The target was the HTH-type transcriptional regulator GbpR from Alphaproteobacteria.

Target sequence: MKLEEKHLAQLAAVVDAGGVTAGAARLGLSQPAVSRTLSALEIRVGEPLFRPGRRPLEPTLIGAQLAHHGRVILEASRQASETVAKFRAGSVGTIRIAGVPFFMDAFISVMIGEF

Starting nanobody, numbered sequentially along the chain: EVQLVESGGGLVQAGDSLRLSCTASGRTSSIETMAWFRQAPGKEREFVSVIGLRFGYTDYADSVRGRFSISADSAKNTVYLQMNSLKPEDTAVYYCAVSEIPYFGGTYDEDDVDHWGQGTQVTVSS

Modelled complex:
């Protein structure tokens, strides 16, 4: 049995938000789409992921364990996005002299050290 | 094409009980959620109770919690609302509703409803 990474991420968002509507909003998804995803996940697991009648929404033991894995997936995705942002910011710091790329900090250190 | 037929409404005294039923027919295989709403004279339609058909998740409006009980017979495509300790403020037209969207708990929004019944009158005299 393979569980879909996106399903686990959506489960984590719902558990952390305490509700399907709030969890969906955090991910920029519609509540119906997240509800269908959670139904598909519950069917594959064969067990309820949430405890009946709880406000806020409370996971079962298996629901909480799978939500933990979903949190790991969400964190990895967040870190990947940060890596792209840092790469874009770092590219502004590259300087080219006479067609050969330099990193300015190495060049500046040499110049300063000759004072 | 889903048709919904409610029954069990009527005139009762405060403190009495009633049981509403709603049977779905037609293309029912995609129904995931069944619910009850009600509309009192001069008021907006309001949520009463909901049940998810796959795992039996339920919820109730705070005004009926502890007095009303929802259940379903999936083999008969039928949802029931047991209404106990009825009050005059429970007087309303009660509507059966169904949705293809699965229910897991939390606030149930009538915007998720795919089909409505025609309603059954419940009148509770003091």
């Amino acid at each position: 049995m393979k569980l879909e990474e996106k399903h686990l991420a959506q489960l984590a968002a719902v558990v952390d938000a305490g509700g399907v509507t709030a969890g969906a909003a955090r991910l920029g998804l519609s509540q119906p789409a997240v509800s269908r995803t959670l139904s598909a996940l519950e069917i594959r697991v064969g067990e309820p992921l949430f405890r009946p009648g709880r406000r806020p929404l409370e996971p079962t033991l298996i629901g909480a364990q799978l939500a933990h894995h979903g949190r790991v997936i969400l964190e990895a995705s967040r870190q990947a996005s940060e890596t792209v942002a840092k790469f874009r910011a770092g590219s502004v710091g590259t300087i080219r002299i006479a067609g050969v790329p330099f990193f300015m900090d190495a060049f500046i250190s040499v110049m300063i050290g000759e004072f | 094409e889903v048709q919904l037929v409610e029954s069990g409404g009527g005139l009762v005294q405060a403190g009495d009980s009633l049981r509403l039923s709603c049977t779905a027919s037609g293309r029912t295989s995609s129904i995931e959620t069944m619910a009850w709403f009600r509309q009192a004279p001069g008021k907006e339609r309001e949520f009463v109770s909901v049940i998810g058909l796959r795992f039996g998740y339920t919820d109730y409006a705070d005004s009926v919690r502890g007095r009303f009980s929802i259940s379903a017979d999936s083999a008969k495509n039928t949802v029931y609302l047991q209404m106990n300790s009825l009050k005059p403020e429970d007087t309303a037209v009660y509507y059966c509703a169904v949705s293809e969207i699965p229910y897991f708990g939390g606030t149930y929004d009538e915007d998720d409803v795919d089909h409505w019944g025609q309603g059954t009158q419940v009148t509770v005299s003091s």

All structures and outcomes below were predicted computationally, and none was checked by experiment.

## Step 1: E100D+F104Y

The CDR3 substitutions E100D+F104Y strengthened the modelled interaction relative to the starting design. Binder E100 had lacked a consistent partner, whereas the shorter D100 formed a salt bridge with target R36. Y104 retained the phenylalanine's packing against target S35, L38, S39, E42 and F50, and added hydrogen bonds to E42 and the backbone of L38 and S39. Elsewhere, binder Y57 gained packing on target P52, and binder Y60 lost a backbone hydrogen bond to target R55. Either the new charge pair or the added hydroxyl could have produced the gain. This variant became the current lead.

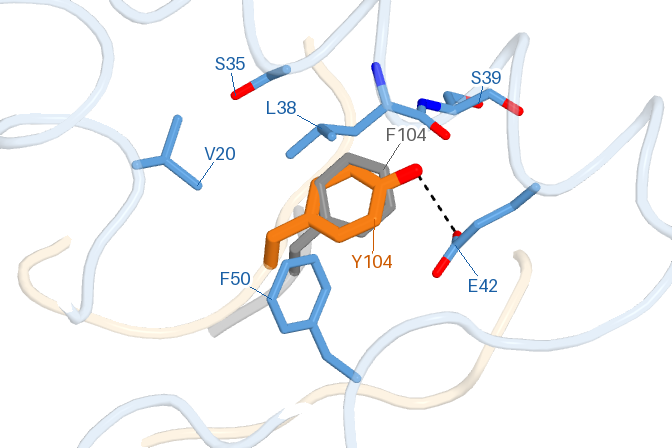
F104Y is shown with the old side chain in gray, the new one in orange and target V20, S35, L38, S39, E42 and F50 in blue. The close-ups each come from a single predicted structure, whose polar contacts are dashed; the discussion ignores those that don't recur across predictions.

## Step 2: R54Y+Y57E

R54Y+Y57E, in CDR2, was predicted to destabilize the complex severely. In the current lead, binder R54 rested against target I43, while Y57 packed along target E42, F50, R51 and P52 and hydrogen-bonded to E42 and the F50 backbone. The variant could not be placed reliably on the target. Losing a ring and introducing an acid near target E42 may have contributed, but the two substitutions could not be separated. The pair was discarded.

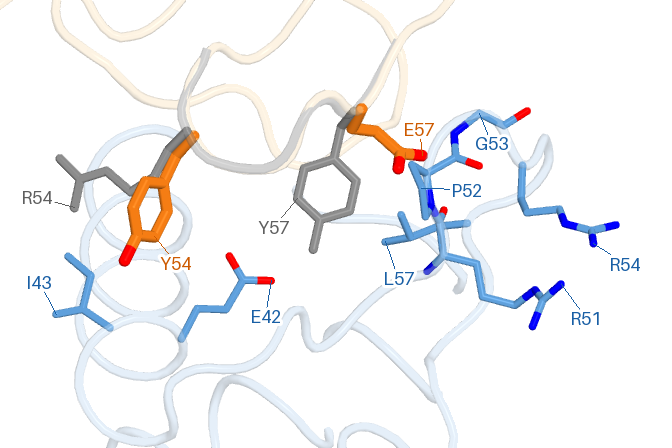
R54Y+Y57E is overlaid on the earlier design's pose, near target E42, I43, R51, P52 and G53.

## Step 3: Y57D

With Y57D alone, the modelled interaction became much weaker, and the current lead was kept. No dependable binding geometry emerged. In this lead the tyrosine bridged target E42 and the loop from F50 to P52. Aspartate was probably too short to take over that role, and its charge may have been unfavorable so near E42.

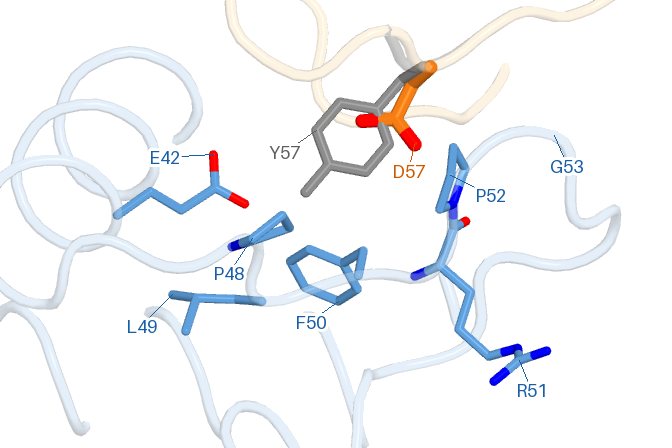
Y57D is overlaid on the earlier design's pose, beside target E42, F50, R51 and P52.

## Step 4: R54D

R54D weakened the modelled interaction and was not retained. The binder's arginine had packed against target I43, but the variant's placement was too uncertain to assign new contacts. Aspartate shortened the side chain and reversed its charge, which plausibly suited neither the hydrophobic I43 nor its acidic neighbor E42.

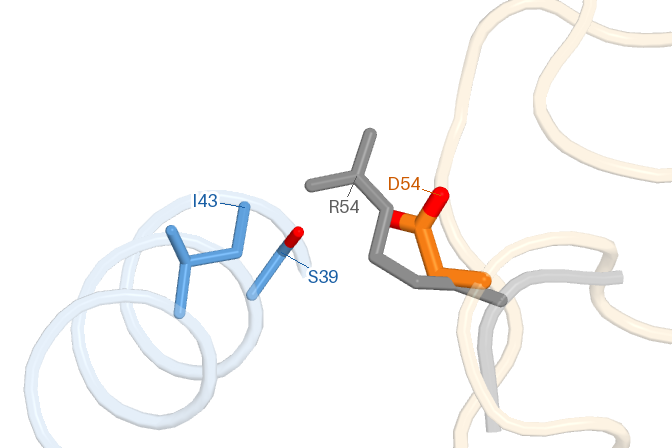
R54D is shown with target S39 and I43.

## Step 5: D100P+Y104R

For D100P+Y104R, a large destabilization of the complex was predicted, leaving the current lead unchanged. The variant had no well-defined orientation on the target. Proline could not maintain binder D100's salt bridge with target R36 and may have constrained CDR3. Arginine replaced the ring lying against target L38 and F50 with a flexible, charged chain. Either loss could have been responsible.

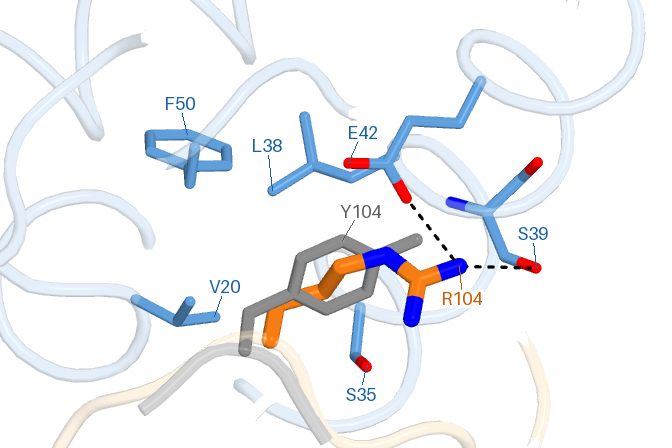
Y104R is shown with target V20, S35, L38, S39, E42 and F50.

## Step 6: D100I+Y104F

D100I+Y104F made the modelled interaction far weaker and was rejected. The binder's position could not be resolved. Isoleucine removed the charge that paired with target R36, and phenylalanine removed the hydroxyl available to target E42 and the nearby backbone. Phenylalanine had packed at this site in the starting design, so the ring itself was unlikely to be at fault. The lost polar contacts, or a poor fit of I100, were more plausible causes.

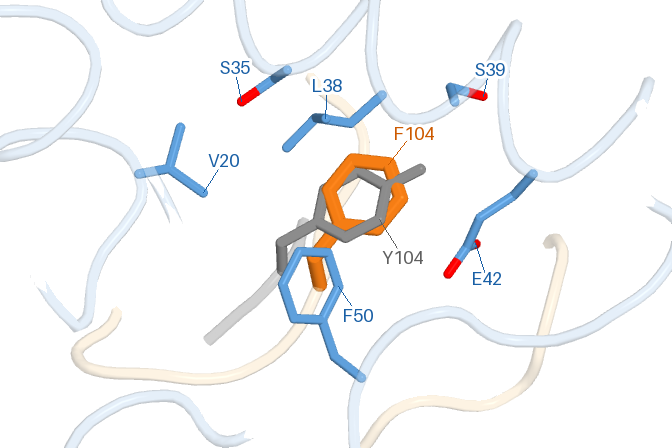
Y104F is shown with target V20, S35, L38, S39, E42 and F50.

## Step 7: P102V

The single substitution P102V was predicted to destabilize the complex, so proline stayed. Binder P102 had lain against S35, R36 and S39 on a target helix, and the valine variant yielded no trustworthy arrangement. Because the two residues are similar in size, the result suggested that proline's ring shape or its restraint of the CDR3 backbone mattered.

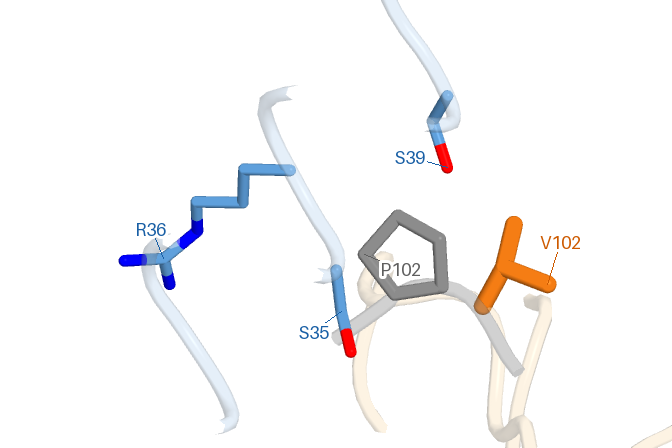
P102V is shown against target S35, R36 and S39.

## Step 8: R54F+Y104K

Introducing R54F+Y104K sharply weakened the modelled interaction, and neither substitution was carried forward. Binder R54 had contacted target I43, and Y104 had both packed and hydrogen-bonded around target L38, S39 and E42. The variant's contacts could not be determined. Lysine might in principle pair with E42, but it lacks a flat surface to lay against target L38 and F50. The contribution of F54 remained unknown.

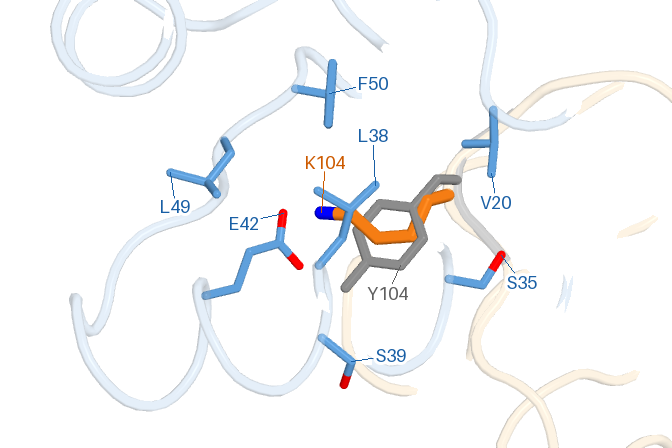
Y104K is overlaid on the earlier design's pose, among target S35, L38, S39, E42 and F50.

## Step 9: F55T+T58W

F55T+T58W was predicted to stabilize the complex. Binder F55 had packed on target E42, whereas T55 only grazed target P52. Binder T58 had been in marginal contact with target G53, and W58 made a backbone hydrogen bond to target R55.

The neighboring contacts also changed. Binder R54 left target I43 and formed a salt bridge with E42. Binder Y57 gave up its hydrogen bonds to target E42 and the F50 backbone, bonded to the R51 backbone instead, and gained packing on G53. The benefit may therefore have come from a repositioning of CDR2 rather than from either new side chain directly. Both substitutions entered the current lead.

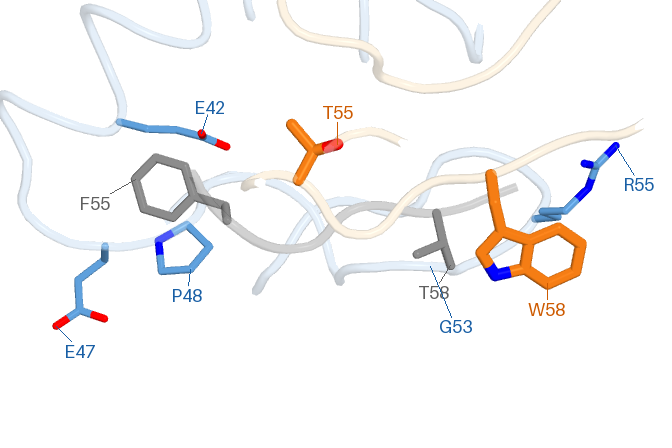
F55T+T58W is shown with target E42, E47, P48, G53 and R55.

## Step 10: D59G+D112E

The modelled interaction grew weaker with D59G+D112E, and the pair was dropped. Glycine abolished the salt bridge between binder D59 and target R55. Binder D112 had only skirted target Q31 and P32, and the longer E112 packed on P32. Binder T107 gained a backbone hydrogen bond to target Q31, while D100 lost one to target R36. The missing salt bridge probably outweighed these gains, although D59G was not examined alone.

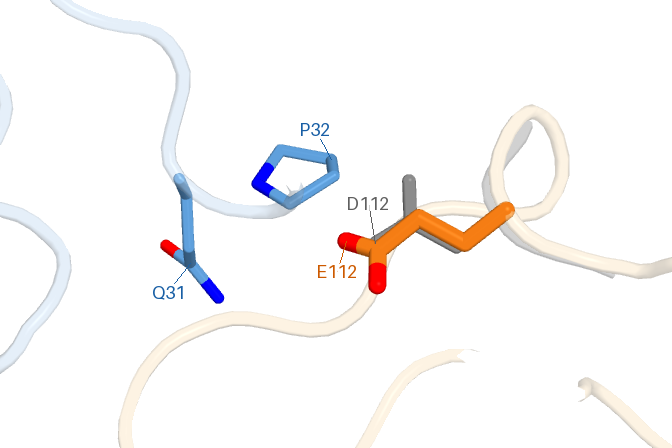
D112E is shown beside target Q31 and P32.

## Step 11: Y57D

Applied to the current lead, Y57D made the modelled interaction much stronger. The binder's tyrosine had hydrogen-bonded to the target R51 backbone and packed on target P52, G53, R54 and L57. Aspartate kept the P52 contact, hydrogen-bonded to the G53 backbone and formed a salt bridge with target R55. Binder W58 gained packing on target P52 and G53, while D100 lost its backbone hydrogen bond to target R36.

The same substitution had been strongly unfavorable in step 3, before F55T+T58W. Position 57 had since exchanged its contact with acidic target E42 for contacts further along the basic loop, which probably explained the reversal. D57 was carried forward.

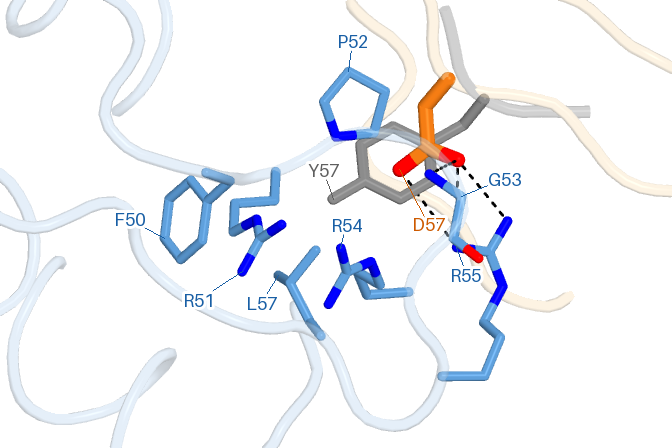
Y57D is shown with target R51, P52, G53, R54, R55 and L57.

## Step 12: G106Y+Y108L

With G106Y+Y108L, the complex was predicted to become more stable. Binder G106 had made only a glancing contact with target R55, whereas Y106 packed on target Q31. Neither Y108 nor L108 engaged the target consistently, and binder Y104 gained packing on target S39. The added aromatic surface at position 106 was the more direct explanation, but an indirect effect of L108 on CDR3 could not be excluded. This variant became the current lead.

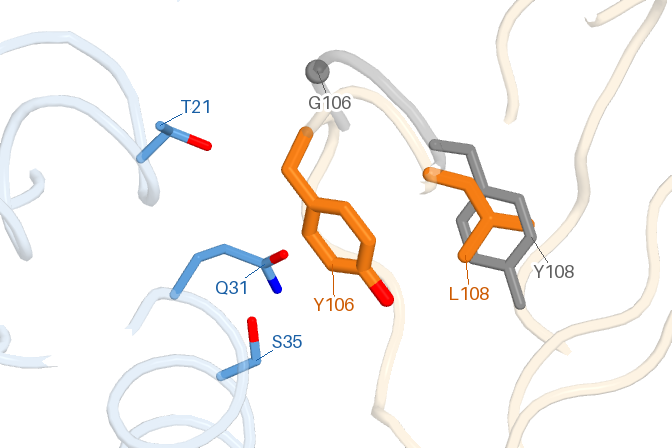
G106Y+Y108L is shown with target T21, Q31 and S35.

## Step 13: D57Y+Y104P

D57Y+Y104P greatly weakened the modelled interaction and was set aside. No credible docking arrangement was obtained. Restoring binder Y57 reversed the favorable substitution of step 11 and removed the acid that paired with target R55. Proline at position 104 could reproduce neither the tyrosine's broad packing, which extended to target V20, nor its hydrogen bond to target E42. Both substitutions probably contributed.

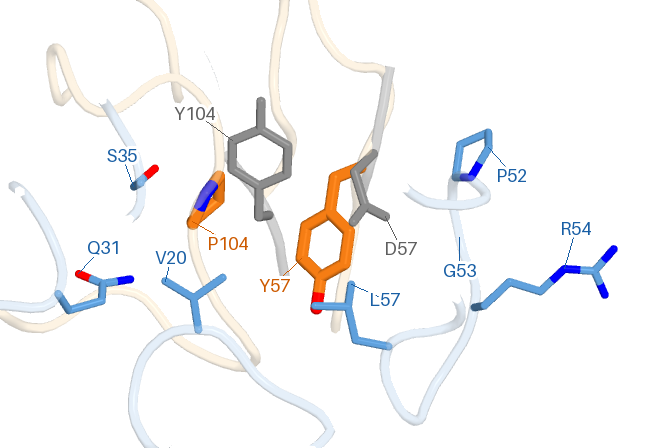
D57Y+Y104P is shown with target V20, Q31, S35, P52, G53 and L57.

## Step 14: D59Y+I101L

A large destabilization was predicted for D59Y+I101L, and the current lead stood. Binder Y59 made only faint contact with target R55, in place of the aspartate's salt bridge. L101 extended the isoleucine's packing from target P32 to S35 and R36. Binder Y106 gained a hydrogen bond to target Q31, while Y104 lost its packing on target S39. As in step 10, added contacts elsewhere did not appear to offset the loss of D59, though L101 may have carried a cost of its own.

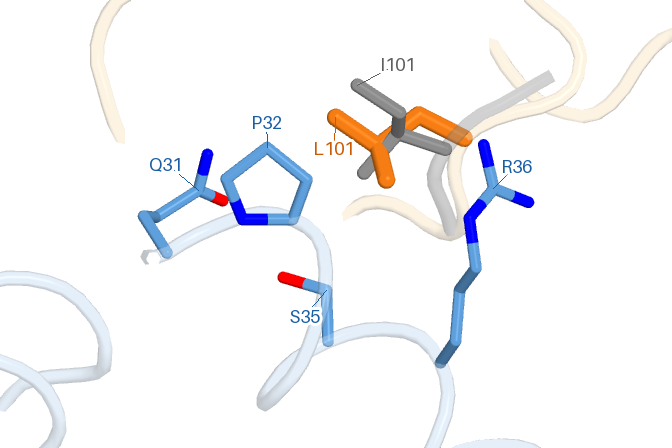
I101L is shown with target Q31, P32, S35 and R36.

## Step 15: R54Y+Y104E

R54Y+Y104E left the modelled interaction far weaker and was not adopted. The variant could not be positioned with any certainty. In the current lead, binder R54 hydrogen-bonded to target S39 and formed a salt bridge with E42, and Y104 also hydrogen-bonded to E42. The pair removed a positive charge and the ring at position 104 while introducing an acid, so repulsion from E42 and lost packing were both plausible causes.

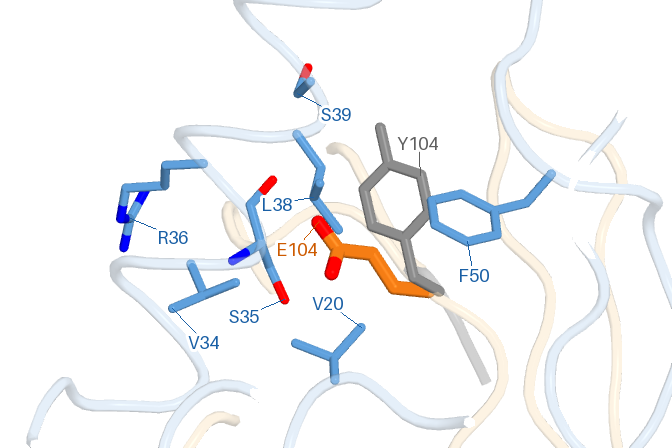
Y104E is overlaid on the earlier design's pose, among target V20, S35, L38, S39 and F50.

## Best design and target preferences

The best design came from step 12 and carried F55T+Y57D+T58W+E100D+F104Y+G106Y+Y108L. Its interface was modelled with confidence, and its predicted interaction was much stronger than that of the starting nanobody.

Final sequence: EVQLVESGGGLVQAGDSLRLSCTASGRTSSIETMAWFRQAPGKEREFVSVIGLRTGDWDYADSVRGRFSISADSAKNTVYLQMNSLKPEDTAVYYCAVSDIPYYGYTLDEDDVDHWGQGTQVTVSS

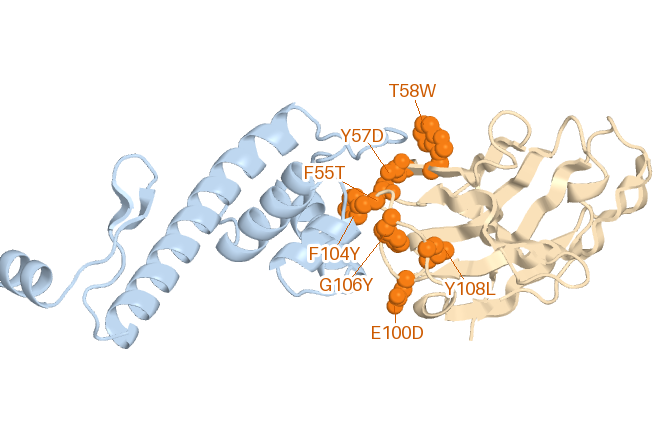
The whole final complex is shown with the target in pale blue, the binder in pale orange and the side chains that differ from the start as orange spheres.

Along the target's helical surface, the predictions favored tyrosine at binder position 104, packing against target V20, S35, L38, S39, E42 and F50 and hydrogen-bonding to E42 and the S39 backbone. Every replacement of Y104 fared much worse, although each was paired with another substitution. Binder P102 suited target S35, R36 and S39, while I101 and Y106 supplied packing on target P32 and Q31, respectively.

The predictions also favored complementary charges: binder D100 opposite target R36, binder R54 opposite target E42, and binder D57 and D59 opposite target R55, with W58 lying on target P52 and G53. Aspartate at position 57 was favored only after F55T+T58W was in place. The changes to avoid, on these predictions, were removing those charge pairs, replacing P102, and putting a charged residue or proline at position 104.